The target was pyridoxamine 5'-phosphate oxidase from Bacillota: MDEVLKFLTDNKVFYLATVNGDAPALRPFGFAMKYNNKLYFCTANTKNVYKQLKANPKMQISATSPEGKWLRLNGKAVFNTSKESQEAVLNTMPMLKNMYTVGDPTFETFYIDQADATFYDMQGNSHNVKF

The starting antibody Fv, numbered sequentially along each chain, was: VH: EVQLVESGGGLIQPGGSLRLSCVVSGFTISKYKMSWIRQAPGKGLEWVSVILRGGKTYYADSVKGRFTISRDSSQNTLYLQMNSLRAEDTAVYYCARVVNGLDAWGQGTLVTVSS VL: DIQMTQSPSPLSASVGDRVTITCQASQDILDELNWYQQKPGKAPKLLIHDQEPHDAGVPSRFSGSGSGTDFTFTISSLQPEDIATYYCQQSYNNPLTFGGGTKVEIK

In silico complex, binder last:
């Protein structure tokens, strides 16, 4: 898990894929944290990504580094929002305090469950981490 | 059935004060972020202020210290208290609800600041 | 504050033309950019949020695309009722700044 968090954080922007009916949907994300020994993300429950993950929790993340290394991460979204998890998000990325407060009912946190991460390089090498 | 209606605009001298009201219907104001946006005649849109669901407020630098956003949940009404008005505050003022962007707008109220 | 630069302004096109309006942010805002339509004498109307139609009532000829700093609003086939000024707005961080607007006219 720590290697995945470091890769996502070092490369700042990563892309999160969801199932939208019978089609894929994809958008950039800029936040990840370790919280209660899980890899957490955040969104608003008014957004399409939330509605899509509630309808089908299957998700994939992809990220790349400037050196041409990349990550493919599969798993399932589990929404687990509390005032404590919201506070953890705002402490991890204080800029989000401009948009959210603790206790905002639209502010959602979720972690990836059954995570299966594969790291690739430009030489055809790979390694896998599960969590 | 969502409606927002602004009132309280008018002609005022520089240095004066005005309070704008925005009465909403079709939703409970305290359950949403609410915003004021203004548009000077013939000009583009300028974000003015927002009140978050929890009551925290933010302002554009151009109005900070002079304008105060507030709400009264019992009357389902948003307010903008405008003090120390300047000629550059002349604009149509819109109230808007914030969900995914500004998804519902009022029709606006004109504020003219002139000698 | 995040600066939003919108072009062109103004824009003239014929009915049936593909119209493209661009918006550039001064920093990375992910996909958090909205598009509004404002007809003369009316309040703005939200068409696109986060590069997706606001609701099913938005005509399919309107679309938004882009991420990061560069964004595009497209009208695939311009109709007479599309005469309006179009604004982009970032929703990434307060203050939620607008672009300068693009007035679309029929020539």
């Amino acid at each position: 898990m720590d290697e995945v968090l470091k890769f996502l954080t070092d490369n700042k922007v990563f892309y999160l894929a969801t199932v939208n009916g019978d089609a894929p949907a994809l958008r950039p994300f800029g936040f990840a944290m370790k919280y209660n020994n899980k890899l957490y993300f955040c969104t608003a429950n008014t957004k399409n990504v939330y509605k899509q993950l509630k309808a089908n929790p299957k998700m994939q993340i992809s990220a790349t580094s400037p050196e041409g290394k990349w990550l493919r991460l599969n798993g399932k979204a589990v929404f687990n929002t509390s005032k404590e998890s919201q506070e953890a998000v705002l402490n991890t990325m204080p800029m989000l305090k401009n948009m959210y407060t603790v206790g905002d009912p639209t502010f959602e946190t979720f972690y990836i469950d059954q995570a299966d991460a594969t790291f690739y390089d430009m030489q055809g090498n790979s390694h896998n981490v599960k969590f | 059935e969502v409606q927002l209606v602004e009132s309280g605009g008018g002609l005022i001298q520089p240095g004066g004060s005005l309070r704008l009201s925005c009465v909403v219907s079709g939703f409970t104001i305290s359950k949403y972020k609410m915003s004021w946006i203004r548009q000077a005649p013939g000009k583009g849109l300028e974000w003015v202020s927002v009140i978050l669901r929890g009551g925290k407020t933010y302002y554009a630098d151009s109005v900070k210290g002079r304008f105060t956003i507030s709400r009264d949940s019992s009357q389902n009404t948003l307010y903008l208290q405008m003090n120390s008005l300047r000629a550059e505050d002349t604009a149509v003022y819109y109230c808007a609800r914030v969900v995914n962007g500004l998804d519902a707008w009022g029709q606006g109220t004109l504020v003219t600041v002139s000698s | 504050d995040i600066q939003m630069t919108q072009s062109p302004s103004p824009l003239s096109a014929s009915v049936g033309d593909r119209v493209t309006i661009t918006c550039q942010a001064s920093q990375d805002i992910l996909d958090e950019l909205n598009w509004y339509q404002q007809k003369p004498g009316k309040a703005p109307k939200l068409l696109i949020h986060d590069q997706e139609p606001h609701d099913a009532g938005v005509p399919s000829r309107f679309s938004g695309s882009g991420s990061g700093t560069d964004f595009t609003f497209t009208i695939s086939s311009l109709q007479p009722e599309d005469i309006a000024t179009y604004y982009c707005q970032q929703s990434y961080n307060n203050p939620l700044t607008f672009g300068g607007g693009t007035k679309v006219e029929i020539k």

All structures and outcomes came from comparing computer predictions, and none was measured.

## Variant 1

Light-chain N93T was predicted to leave binding about the same, so the baseline stood. Asn93 in CDR-L3 had rested against target Met95 and Asn98 and hydrogen-bonded to the latter. The shorter threonine kept only the bond, suggesting that the packing added little.

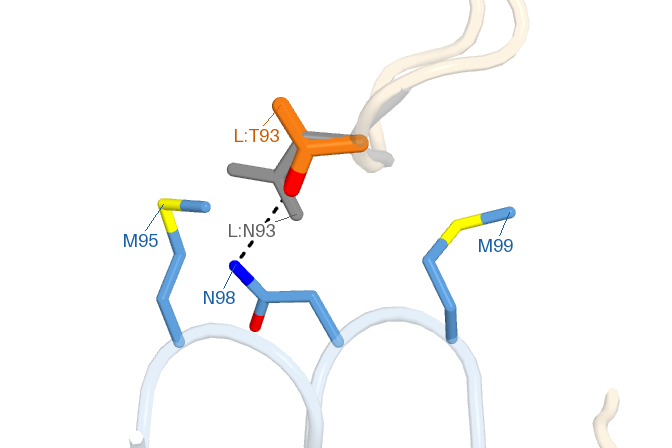
Light-chain N93T is shown with the old side chain gray, the new one orange, and target Met95, Asn98 and Met99 blue. Here and below, any dashes link polar atoms that lie close in one sampled model; some don't hold up in repeat predictions, and the text doesn't count them.

## Variant 2

With heavy-chain Y58R and light-chain Y92F, the antibody was predicted to bind better, and both changes entered the baseline. In CDR-H2, Arg58 preserved the tyrosine's hydrogen bond to the backbone of target Lys97 and replaced packing against target Asn98 with a hydrogen bond. In CDR-L3, Phe92 met target Met95 as the tyrosine had, while light-chain Asn93 stopped packing against target Asn98. Neither change was tried alone, so the credit could not be divided.

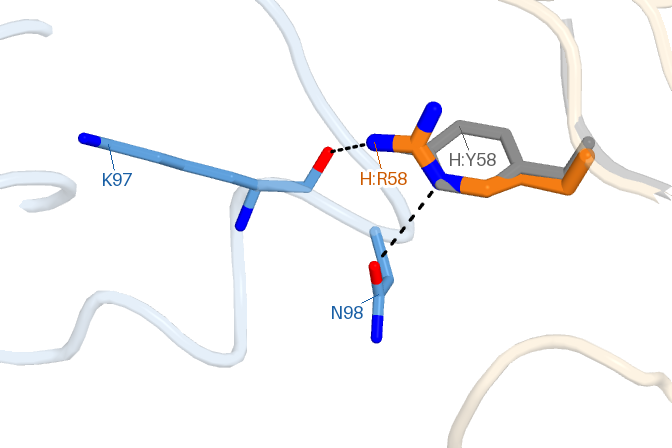
Heavy-chain Y58R is shown beside target Lys97 and Asn98.

## Variant 3

Light-chain N94L was predicted to be advantageous and was carried forward. This CDR-L3 position gave up a hydrogen bond to the backbone of target Asn98, but now lay against that residue as well as target Met99. The methionine also gained packing from heavy-chain Lys33 and lost it from light-chain Leu96. A modest nonpolar side chain probably suited this hydrophobic neighbor.

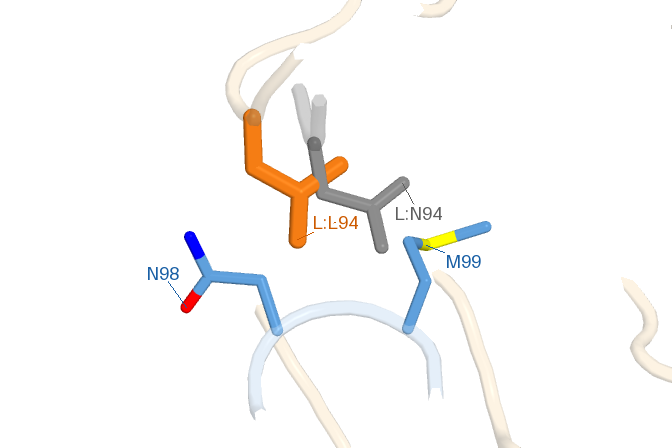
Light-chain N94L appears with target Asn98 and Met99.

## Variant 4

The light-chain L94K variant was predicted to bind far worse, and leucine stayed. Lysine still reached target Asn98 but lost target Met99. Giving up that nonpolar contact and placing a charge nearby may both have been costly.

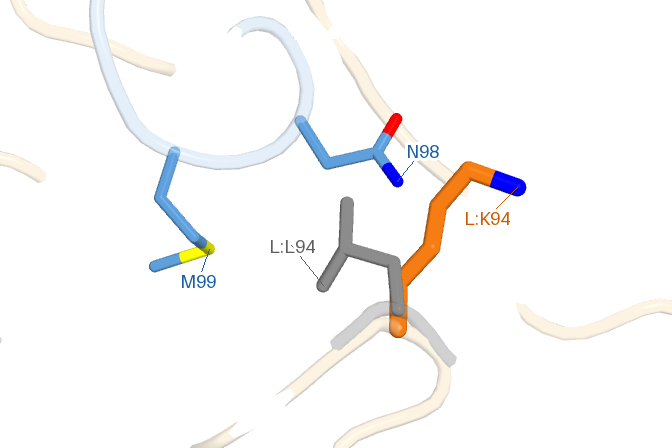
Target Asn98 and Met99 are drawn around light-chain L94K.

## Variant 5

Together, light-chain L30N and E32Y were predicted to be severely damaging and were dropped. Leu30 in CDR-L1 had covered target Val13, Pro28 and Phe29, whereas the polar asparagine met only the proline. Tyr32 merely grazed target Lys47, with which the glutamate had formed a salt bridge. Either loss could have been responsible, and a new hydrogen bond from light-chain Ser67 to target Tyr15 did not compensate.

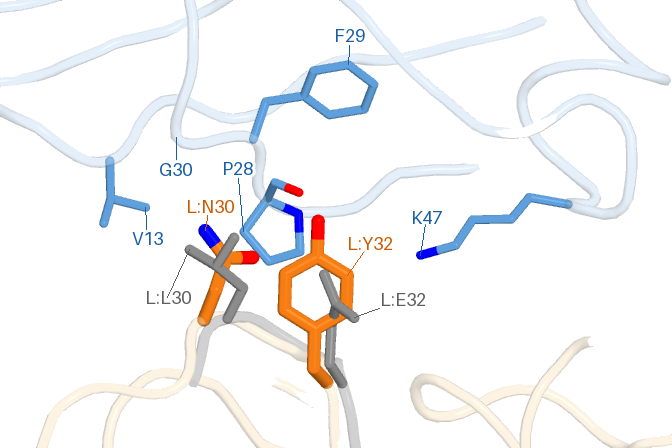
Light-chain L30N and E32Y are shown with target Val13, Pro28, Phe29, Gly30 and Lys47.

## Variant 6

Light-chain D31F gave a variant predicted to bind much worse, so aspartate was retained. Both side chains at this CDR-L1 position lay against target Pro28, and the contacts did not explain the drop.

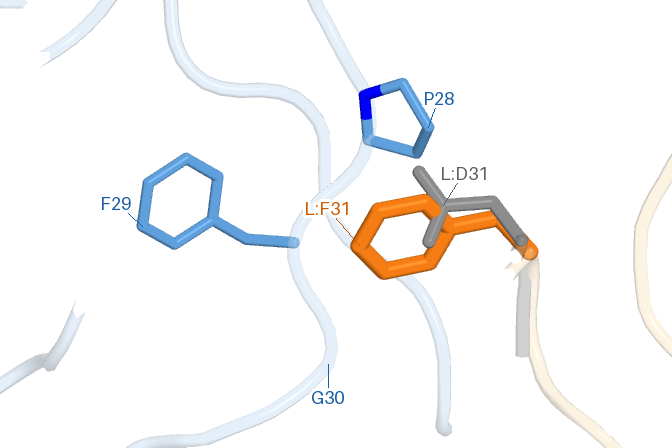
Light-chain D31F appears near target Pro28, Phe29 and Gly30, with the old binder overlaid on the new pose.

## Variant 7

Heavy-chain G54D was predicted to be tolerated, with no clear gain, and was not adopted. Glycine in CDR-H2 had made no lasting contact, while aspartate touched target Thr101 and hydrogen-bonded to it. The cost of taking water from a carboxylate may have offset the added contact.

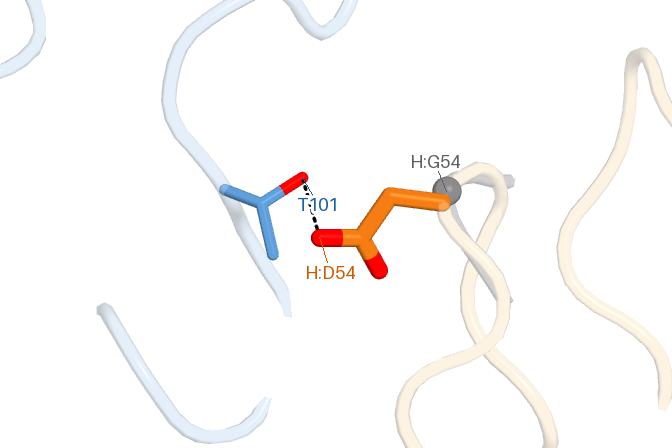
Heavy-chain G54D is drawn next to target Thr101.

## Variant 8

Predicted binding hardly moved with light-chain E52Q, and the baseline remained. Glu52 in CDR-L2 had packed against and hydrogen-bonded to target Asn48, which glutamine only brushed. That interaction appeared to be worth little.

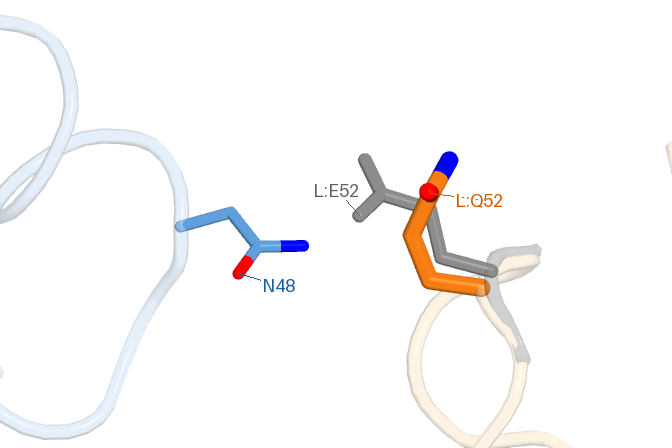
Light-chain E52Q is shown with target Asn48.

## Variant 9

The heavy-chain R53Y variant was predicted to bind better and became the baseline. Arg53 in CDR-H2 had formed a salt bridge with target Asp104 and touched target Pro105. Tyrosine lay along target Gly103, Asp104 and Pro105, with a backbone hydrogen bond to target Thr101. Heavy-chain Lys33 took over the salt bridge, and heavy-chain Leu52 gained contact with the threonine. The flat ring seemed to fit this loop more closely without leaving its charge unpaired.

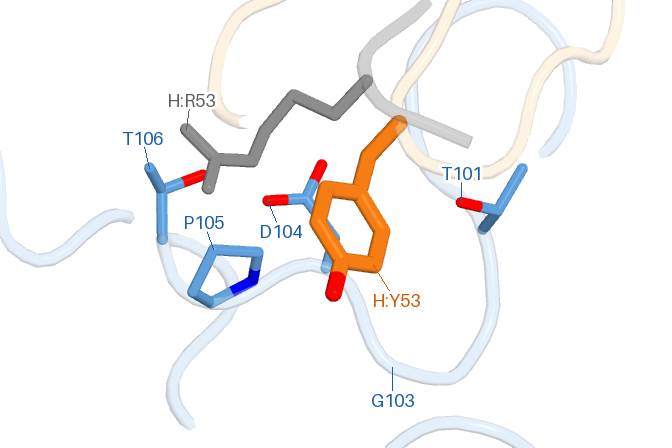
Heavy-chain R53Y appears alongside target Thr101, Gly103, Asp104, Pro105 and Thr106.

## Variant 10

Combining heavy-chain K31S and G54D was predicted to make little difference, and neither was kept. Position 31 in CDR-H1 had no persistent contact as lysine or serine. Asp54 met target Thr101, but that threonine lost its hydrogen bond with heavy-chain Tyr53 and its packing with heavy-chain Lys56, apparently an even exchange.

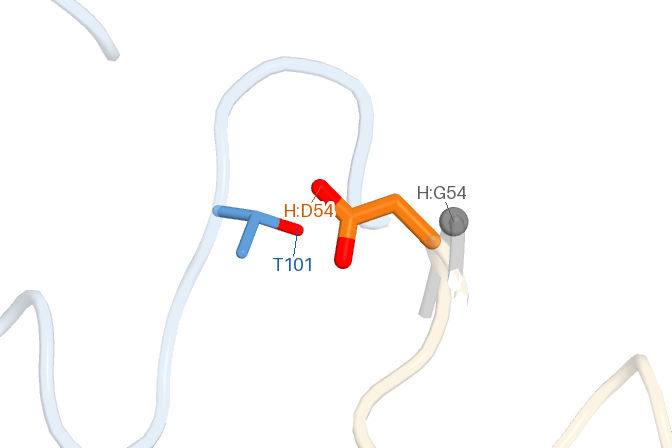
Target Thr101 is shown beside heavy-chain G54D.

## Variant 11

Light-chain E32Q with L94T was predicted to be tolerated but did not displace the baseline. Glu32 by now only skimmed target Lys47, as did glutamine. Thr94 maintained the leucine's contacts with target Asn98 and Met99, which gained packing from heavy-chain Arg58 and light-chain Leu96, respectively. Threonine's methyl group may have supplied enough nonpolar surface.

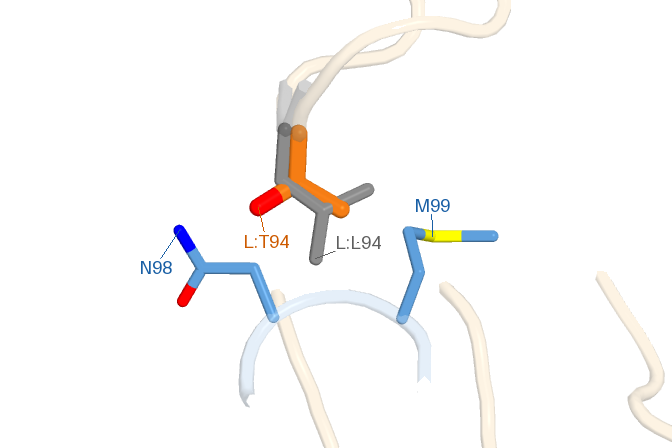
Light-chain L94T is drawn with target Asn98 and Met99.

## Variant 12

With light-chain E32I, the antibody was predicted to bind about as well, and glutamate stayed. Neither side chain made much contact with target Lys47. The charge thus seemed dispensable here, pointing toward L30N as the problem in variant 5, although the baseline had since changed and tyrosine's bulk could also have hurt.

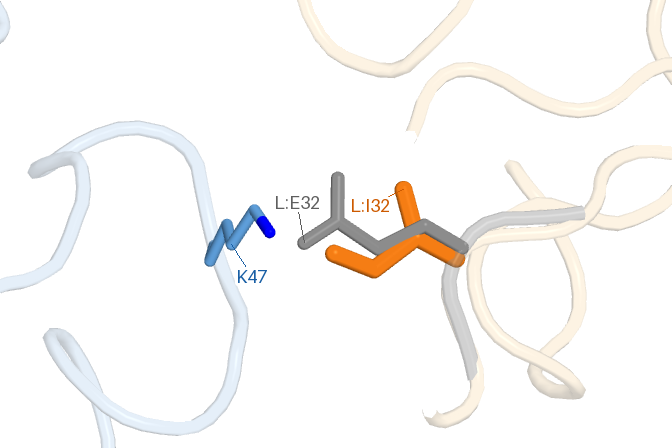
Light-chain E32I appears near target Lys47.

## Variant 13

Light-chain D31L was predicted to be damaging and was discarded. Contact with target Pro28 persisted, while light-chain Glu32 regained its salt bridge to target Lys47 and light-chain Glu52 lost packing against target Asn48. These shifts offered no clear explanation. Taken with D31F, the result suggested that the site suited a small or charged residue more than a larger hydrophobic one.

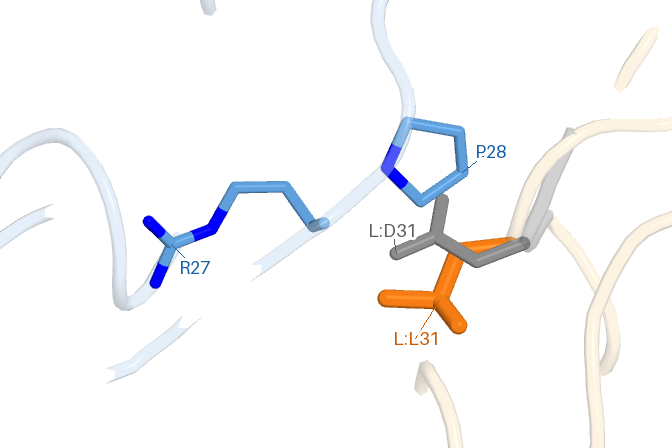
Light-chain D31L is shown with target Arg27 and Pro28.

## Variant 14

The light-chain L94F variant was predicted to bind worse, leaving leucine in place. Phenylalanine kept contact with target Asn98 and Met99 and added a backbone hydrogen bond to the former. Heavy-chain Arg58 and light-chain Glu32 also gained polar contacts. However, heavy-chain Lys33 and Leu52 lost their packing against target Met99, and Leu52 also left target Thr101. The larger ring may have crowded the heavy chain away from these residues.

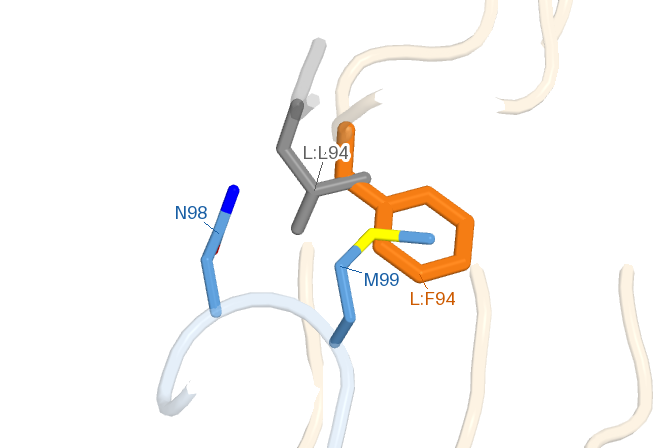
Target Asn98 and Met99 appear with light-chain L94F.

## Variant 15

Light-chain E52K was predicted to be neutral and was not carried forward. Like glutamine, lysine lost the hydrogen bond to target Asn48 and scarcely reached that residue. Tolerance of a reversed charge strengthened the inference that this position contributed little.

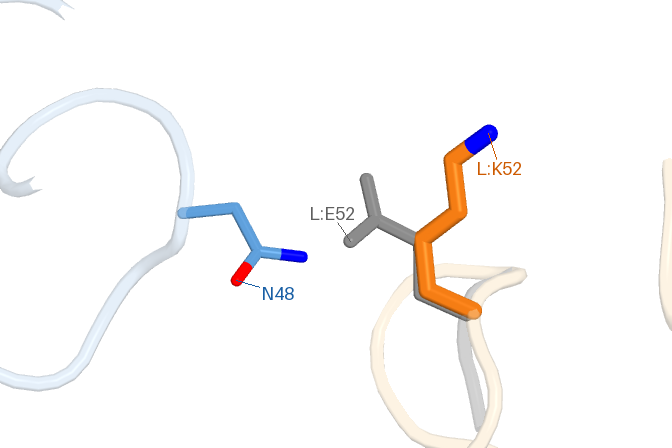
Light-chain E52K is drawn beside target Asn48.

## Variant 16

Heavy-chain K33V and L52M were together predicted to be highly damaging, and the baseline held. Lys33 in CDR-H1 had packed against target Met99, hydrogen-bonded to its backbone and paired with target Asp104; the short, uncharged valine did none of this. Met52 in CDR-H2 touched target Asn98, Met99 and Tyr100, where leucine had touched Met99 and Thr101. Heavy-chain Arg58 lost its bond to target Lys97 and light-chain Glu52 its packing against target Asn48, though light-chain Glu32 recovered its salt bridge. Losing the lysine was a plausible cause, but the changes were not separated.

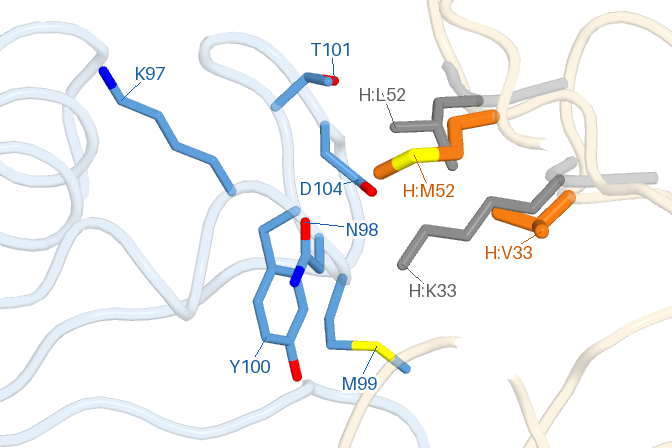
Heavy-chain K33V and L52M are shown with target Lys97 through Thr101 and Asp104.

## Final design

The best design, from variant 9, carried heavy-chain R53Y and Y58R with light-chain Y92F and N94L, and was predicted to bind far better than the start: VH: EVQLVESGGGLIQPGGSLRLSCVVSGFTISKYKMSWIRQAPGKGLEWVSVILYGGKTRYADSVKGRFTISRDSSQNTLYLQMNSLRAEDTAVYYCARVVNGLDAWGQGTLVTVSS VL: DIQMTQSPSPLSASVGDRVTITCQASQDILDELNWYQQKPGKAPKLLIHDQEPHDAGVPSRFSGSGSGTDFTFTISSLQPEDIATYYCQQSFNLPLTFGGGTKVEIK

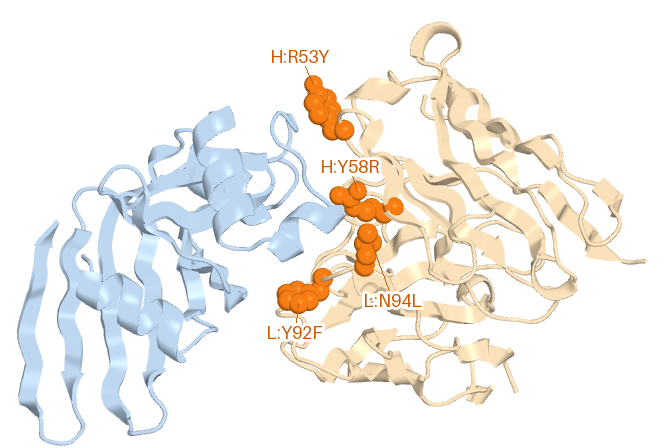
The whole final complex is shown with the target pale blue, the binder pale orange and the side chains that differ from the start as orange spheres.

The predictions favored close coverage of the target from Met95 to Pro105. On the heavy chain, that meant tyrosine at 53 along the loop and, on evidence from paired changes, lysine at 33 linking target Met99 and Asp104, leucine at 52, and arginine at 58 bonding to the backbone of target Lys97. On the light chain, an aromatic ring at 92 met target Met95, and position 94 did best with a modest, uncharged side chain offering nonpolar surface to target Met99, namely leucine or possibly threonine.

Elsewhere, the predictions favored keeping light-chain Asp31 and probably Leu30, which covered target Val13, Pro28 and Phe29. Heavy-chain Val99 and Asn100 at target Thr46, and light-chain Asp50 at target Lys47, were never varied. Light-chain 52 and 93 and heavy-chain 54 allowed some latitude, as did light-chain 32 for glutamine or isoleucine. The models argued against lysine or phenylalanine at light-chain 94, larger hydrophobic residues at light-chain 31, and changes that stripped away the contacts of light-chain Leu30 or heavy-chain Lys33.